The surface this nanobody covers on its target, a DUF6911 family protein from Neisseriaceae, is made mostly of β-strands, with glycine-rich, aromatic and aliphatic patches and a few charged side chains.

Target sequence: MKNLNFGGYGILDSNERVQFPHFINPTREIIDEIVSKTVEYNRGLIGISINPEPDIGIFQLTVEYDSGNYLPLLSMYLDDGDTDIKNWIEPKNKGKNIDIGGYFYPCEFTTKNLQVIKNLLITFIEDSNLLIHIMK

Starting nanobody: QVQLQESGGGLVQSGGSLRLSCAASRNILELSVIGWYRQAPGNQRELVASIARSGYKYYVDSVKGRFTISRDIAENTVYLQMNSLNPEDTAVYYCKGDLRTIDIADEYWGKGTQVTVSS

Predicted starting complex, target first:
Amino acid sequence: MKNLNFGGYGILDSNERVQFPHFINPTREIIDEIVSKTVEYNRGLIGISINPEPDIGIFQLTVEYDSGNYLPLLSMYLDDGDTDIKNWIEPKNKGKNIDIGGYFYPCEFTTKNLQVIKNLLITFIEDSNLLIHIMK
Amino acid sequence: QVQLQESGGGLVQSGGSLRLSCAASRNILELSVIGWYRQAPGNQRELVASIARSGYKYYVDSVKGRFTISRDIAENTVYLQMNSLNPEDTAVYYCKGDLRTIDIADEYWGKGTQVTVSS
Repeated sequence: MKNLNFGGYGILDSNERVQFPHFINPTREIIDEIVSKTVEYNRGLIGISINPEPDIGIFQLTVEYDSGNYLPLLSMYLDDGDTDIKNWIEPKNKGKNIDIGGYFYPCEFTTKNLQVIKNLLITFIEDSNLLIHIMK
Repeated sequence: QVQLQESGGGLVQSGGSLRLSCAASRNILELSVIGWYRQAPGNQRELVASIARSGYKYYVDSVKGRFTISRDIAENTVYLQMNSLNPEDTAVYYCKGDLRTIDIADEYWGKGTQVTVSS
């Protein structure tokens, strides 16, 4: 039986790190609460991982955030043991790179829309294989 | 704990090339981002190039087209190929790895390798 581990942290403007509780098999309500809580912080990371980690297929969805920009990444193992990473592609974002956690990414990999983030995390808990069709 | 070790620095003539290596003590795909930074005397340490876990590469404008970041996952090594070097590229170059999970937000630095570009 596999479990879903959900959690993350926020970093205040002071650079103080605040650890969120670790949830096993989170509900939709917990997802909503934690995603909404991220707006209280300058930057951080939230995510869901599969435990025990599978040999093949999706094993985690992480969302790094900074200054209201959210960067989702879907991670999966391929048949040959390599790891593949898929990005969110925001349809209306184009152009310059933005700073997420001290590193620069194309703005089209990010979204400001918390509902997108909630939906990706909920999709992970309900049917994670659908994310392969949503993310690129 | 992640240990990072740079190599490949040295003295080179203007217009020359160098290849820096950053060897990691753990699987580099565990690191969320790996970056090359540089610091000239009297200046702040600045990002030069980075490679995200996804393979997305970023370069600052001053090195675009001249520098190439790459990685060899089997060797747990990240590279910085530096071409068309000029004296303004003279600095100590540092490798930085960021480990970011739901529980961990740690950064790791190498000791640095000197790059000197003579005119």

Residues are numbered sequentially along each chain, not by an antibody scheme. All structures and binding outcomes here are computed, and none has been measured. Each mutant is built on the best design so far, the incumbent, and compared with it.

## Mutant 1: I102S

I102S, in CDR3, is predicted to reduce affinity. Isoleucine lies against the target's G7, G8 and G47, while serine reaches only G7, though the backbone hydrogen bond to target Q19 survives. Glycines leave room for a partner's side chain, and serine is probably too small and polar to fill it.

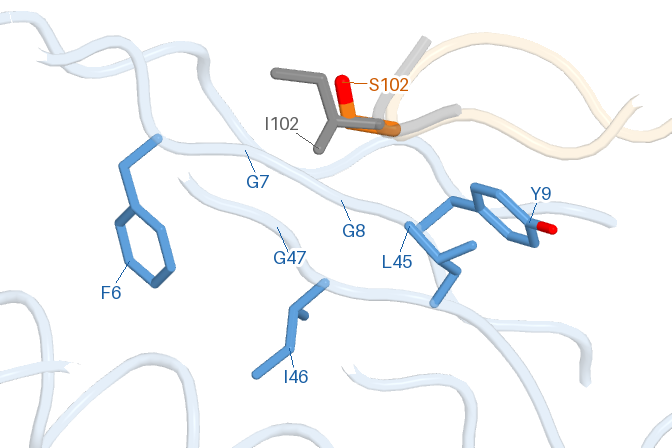
I102S beside the target's G7, G8 and G47, with the old side chain gray, the new one orange and target residues blue. Each close-up shows one of several predicted models, with close polar atoms joined by dashes; the text follows the consensus of the predictions, so the two can differ.

## Mutant 2: D103W

Modelling places D103W, also in CDR3, above the incumbent. Aspartate offers only a backbone hydrogen bond to target R17. Tryptophan keeps it and lays its ring against target H22, a plausible source of the gain. Next door, the binder's I102 trades target G8 for N5. D103W is carried forward.

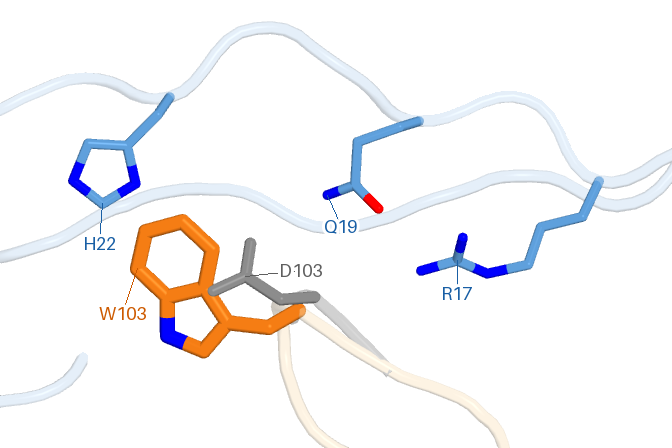
D103W with the target's R17, Q19 and H22.

## Mutant 3: I102L

For I102L, the predicted binding is essentially unchanged. Leucine keeps the target's G7, G47 and Q19 and exchanges N5 for I48, while the binder's W103 picks up G7. An equally large hydrophobic side chain seems to serve as well. The incumbent stays.

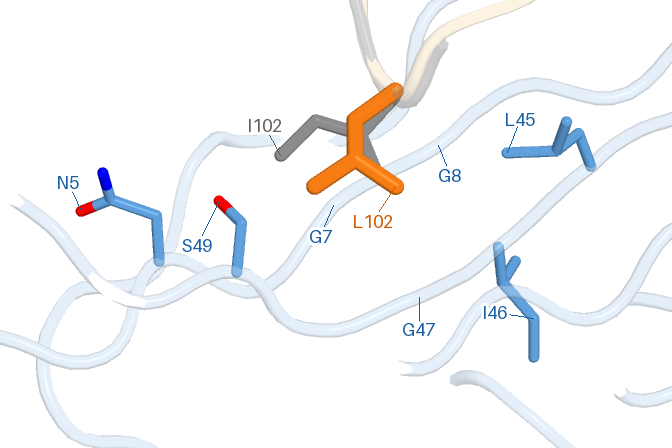
I102L with the target's N5, G7 and G47.

## Mutant 4: W103Q

W103Q weakens computed binding. Glutamine preserves the backbone bond to target R17 but loses H22. Like aspartate, it lacks a broad ring, which supports the idea that covering the histidine matters.

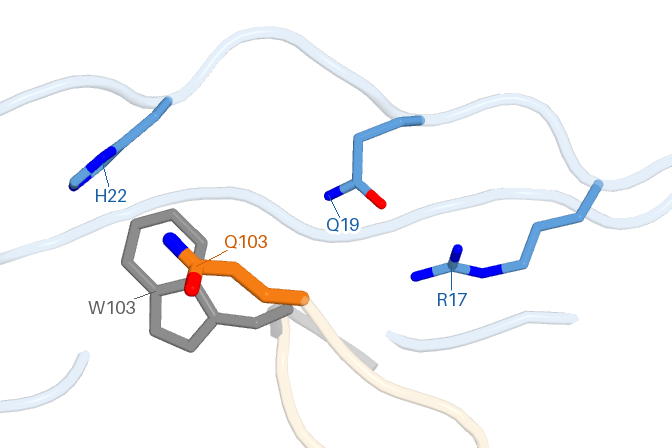
W103Q near the target's R17, Q19 and H22.

## Mutant 5: S32A, R53K, Y56V

The mutant with S32A in CDR1 and R53K and Y56V in CDR2 is expected to bind worse. Position 32 has no lasting contact either way. Arginine 53 rests on target I85, whereas lysine only grazes T62, L73 and I85. Valine 56 retains the target's P106 and F109 but loses Y105 and the hydrogen bond to N97. The blame cannot be pinned on one swap.

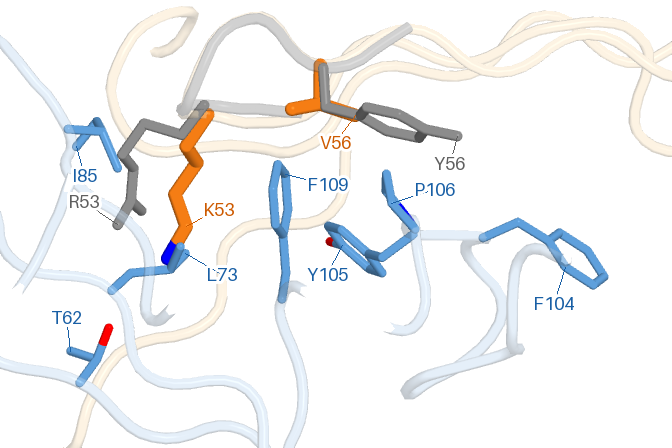
Y56V and R53K with the target's I85, Y105, P106 and F109.

## Mutant 6: S54P

S54P, in CDR2, is modelled as destabilizing the complex. Proline adds target L73 to serine's contact with I85, but the binder's Y58 loses target N97. Its constrained backbone may shift the loop at a cost that outweighs the added contact.

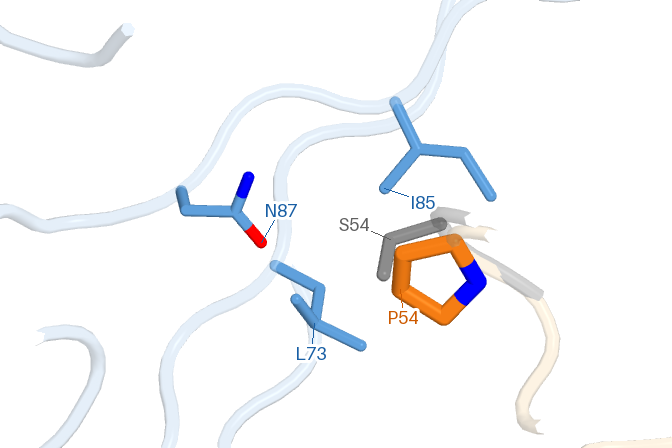
S54P next to the target's L73, I85 and N87.

## Mutant 7: Y56M

Y56M lowers predicted affinity. Methionine still meets the target's P106 and F109 but gives up Y105 and the hydrogen bond to N97. Hydrophobicity alone appears insufficient where tyrosine supplies both a ring and a hydroxyl.

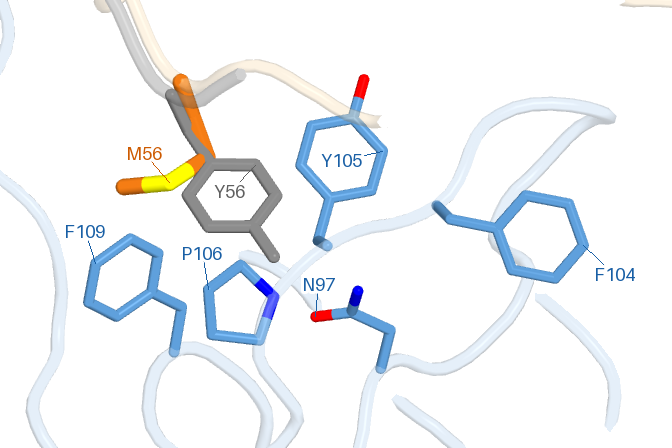
Y56M with the target's N97, Y105, P106 and F109.

## Mutant 8: I102V

I102V ranks below the incumbent in predicted binding. Valine keeps the target's G7, G47 and Q19, and trades N5 for G8 and L45. Those contacts do not explain the loss, although the shorter side chain may fill the space less well than isoleucine or leucine.

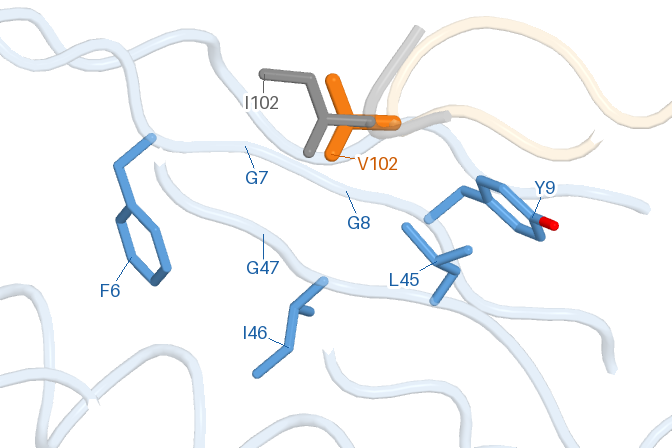
I102V against the target's G7, G8, L45 and G47.

## Mutant 9: V33Y

V33Y, in CDR1, brings a decrease in computed binding. Valine touches only target Y103, while tyrosine also contacts and hydrogen-bonds to E64 and Y105. However, the binder's framework Y37 loses its hydrogen bond to target Y103, and its R53 and Y56 lose I85 and F109, respectively. The larger ring probably pushes its neighbours out of position.

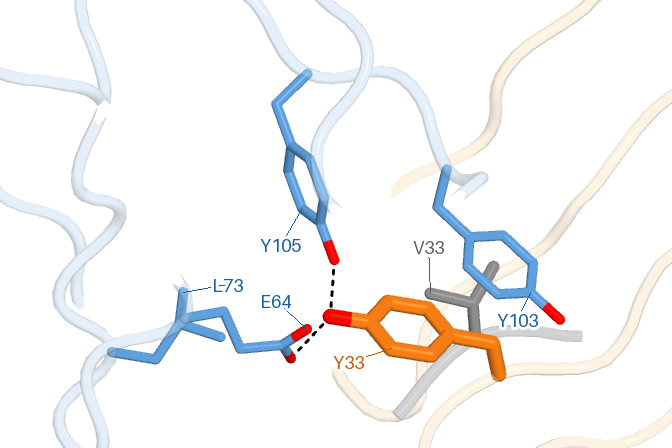
V33Y among the target's E64, Y103 and Y105.

## Mutant 10: L29I, Y56N, R100K

Together, L29I in CDR1, Y56N in CDR2 and R100K in CDR3 greatly weaken predicted binding. Position 29 only brushes target T83, as before. Asparagine 56 holds none of tyrosine's contacts. Lysine 100 keeps arginine's salt bridge to target E64 and hydrogen bond to the G101 backbone, but no longer nestles against G101.

The binder's Y37 also loses its bond to target Y103, its Y58 loses N97, and its I102 loses N5. The damage at 56 is conspicuous, but its share is not isolated.

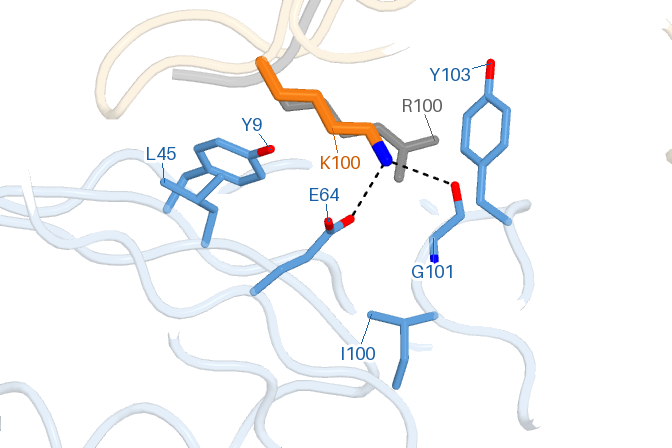
R100K with the target's E64, G101 and Y103.

## Mutant 11: S54F

The S54F mutant is predicted to bind better. Serine reaches only target I85, while phenylalanine spans L73, I85, N87, Y105 and F109. The ring probably buries this largely hydrophobic patch and, unlike proline, costs no contacts elsewhere. S54F joins D103W in the incumbent.

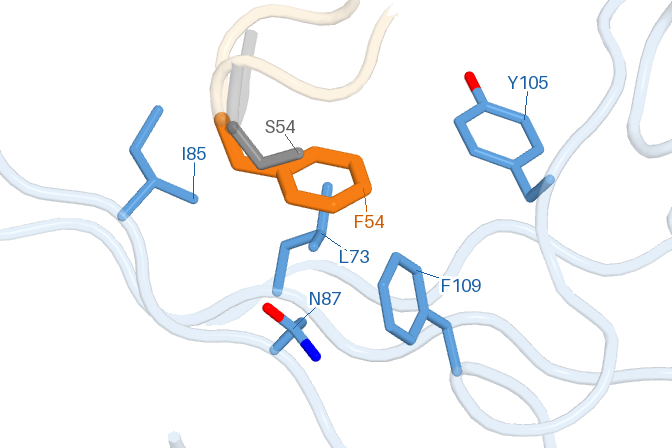
S54F with the target's L73, I85, N87, Y105 and F109.

## Mutant 12: F54W, R100D, I102V

Combining F54W, R100D and I102V is strongly destabilizing in the modelled complex. Tryptophan 54 loses the target's N87 and F109, while the binder's R53 and Y56 lose I85 and F109. Aspartate 100 hydrogen-bonds to target Y9 but replaces the salt bridge with a negative charge close to E64. Valine 102, already unfavorable alone, trades target N5 for L45 and I46. Charge repulsion is a likely contributor, though all three swaps could matter.

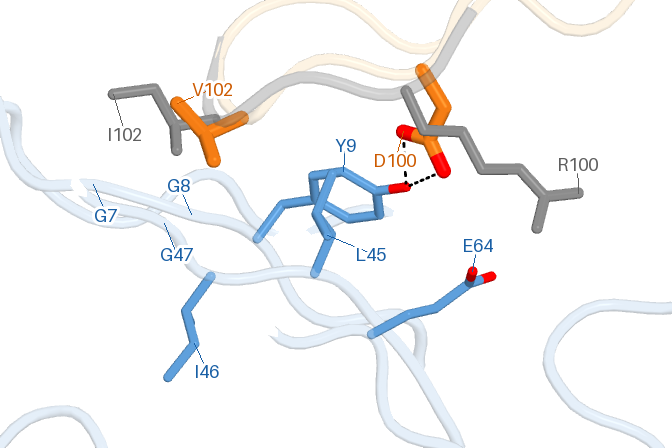
I102V and R100D with the target's Y9, L45, G47 and E64.

## Mutant 13: R100Y

R100Y sharply reduces predicted affinity. Tyrosine touches target E64 but cannot form the salt bridge, and arginine's contacts with the target's G101 and Y103 disappear. The binder's framework L47 also loses target F104. This single swap suggests that the site needs arginine's charge and reach more than bulk.

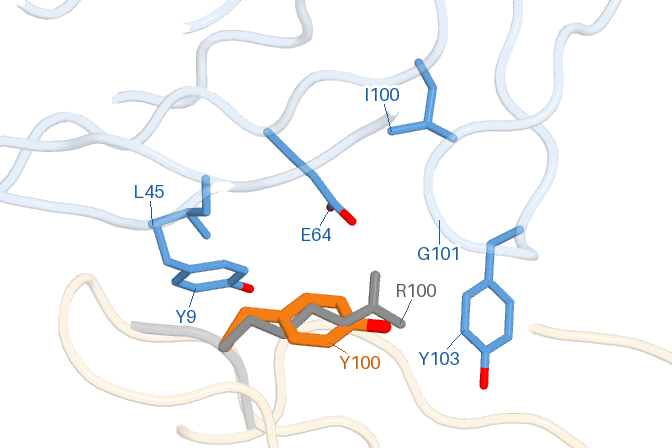
R100Y near the target's E64, G101 and Y103.

## Mutant 14: L29R

L29R comes out level with the incumbent in computed binding. Leucine hardly reaches target T83, whereas arginine forms a salt bridge with D82 and a hydrogen bond to the G81 backbone. At the interface's edge, such bonds may do little more than replace those made with water. The swap is not kept.

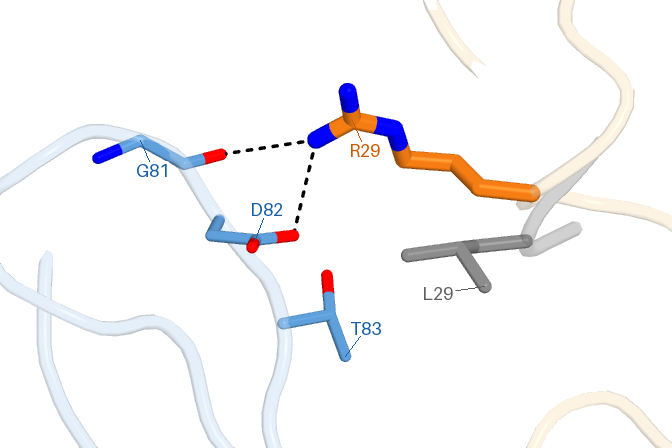
L29R with the target's G81, D82 and T83.

## Mutant 15: F54D

With F54D, predicted binding falls steeply. Aspartate keeps target I85 and hydrogen-bonds to N87, but abandons L73, Y105 and F109. The new bond probably cannot repay the lost ring and the cost of putting a charge on a hydrophobic patch.

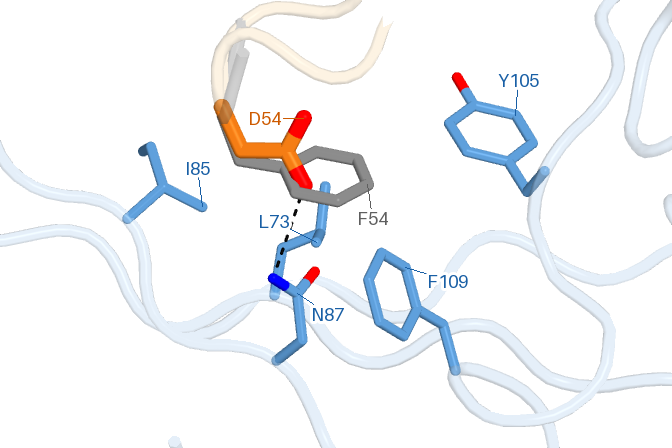
F54D beside the target's L73, I85, N87, Y105 and F109.

## Mutant 16: L29R, I102L, I104T

L29R with the CDR3 swaps I102L and I104T improves modelled binding. Arginine 29 again pairs with target D82. Leucine 102 trades target N5 for I48 and adds a backbone-to-backbone hydrogen bond with G8. Threonine 104, like isoleucine, only skims the target's Y9 and R17. The binder's L47 gains target Y103, and its W103 gains G7.

L29R and I102L were each about neutral alone, and I104T has no separate test, so the credit belongs to the combination. All three are carried forward.

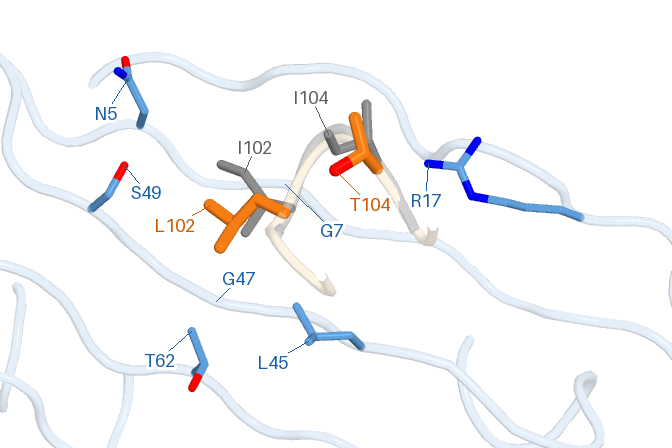
I102L and I104T with the target's N5, G7, R17 and G47.

## Mutant 17: F54L, Y56F, Y58F

The CDR2 mutant F54L, Y56F, Y58F is expected to bind far worse. Leucine 54 loses target Y105. Phenylalanine 56 loses Y105 too, along with the hydrogen bond to N97, and phenylalanine 58 keeps target F104 but loses N97. The binder's A52 and L102 gain the target's Y105 and L45, respectively, while its L47 loses Y103 and F104. These conservative-looking swaps seem to loosen the aromatic cluster, with their individual effects unresolved.

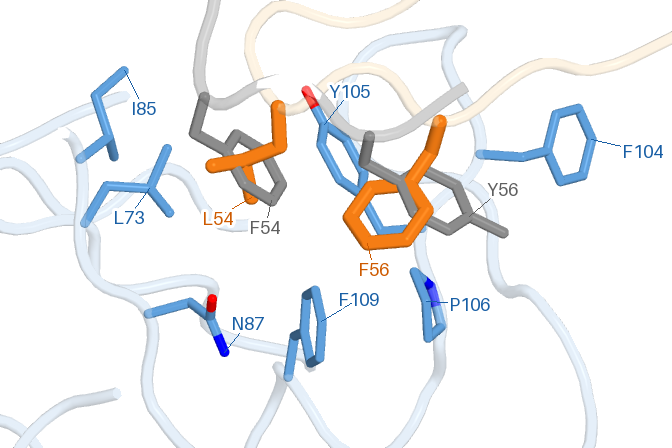
F54L and Y56F with the target's L73, I85, Y105, P106 and F109.

## What this target asks of a binder

The best design overall is mutant 16, which carries L29R, S54F, I102L, D103W and I104T and is predicted to bind far better than the starting nanobody.

Final nanobody: QVQLQESGGGLVQSGGSLRLSCAASRNIRELSVIGWYRQAPGNQRELVASIARFGYKYYVDSVKGRFTISRDIAENTVYLQMNSLNPEDTAVYYCKGDLRTLWTADEYWGKGTQVTVSS

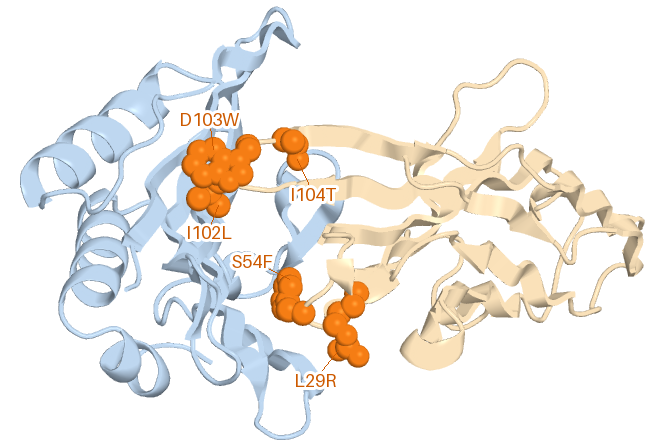
The whole final complex, with the target pale blue, the binder pale orange and side chains that differ from the start as orange spheres.

In CDR2, the predictions favor phenylalanine at binder position 54, over the target's L73, I85, Y105 and F109. They also favor tyrosine at 56, with its ring against target Y105, P106 and F109 and a hydrogen bond to N97. The binder's V33, Y37, L47, S50 and D98 surround target Y103, and its Y58 meets N97 and F104, though of these only V33 was changed on its own.

In CDR3, they favor arginine at 100 opposite target E64, leucine or isoleucine at 102 over the target's glycines, and tryptophan at 103 against target H22. Arginine 29 and threonine 104 are supported as gains only in combination with leucine 102.

They disfavor a bulky ring at 33, proline or negative charge at 54, loss of tyrosine at 56, loss of the positive charge at 100, shorter side chains at 102 and a polar side chain without a ring at 103. Overall, the predictions favor covering the target's nonpolar and aromatic surfaces while leaving neighbouring contacts intact, and an extra hydrogen bond or salt bridge does not by itself ensure a gain.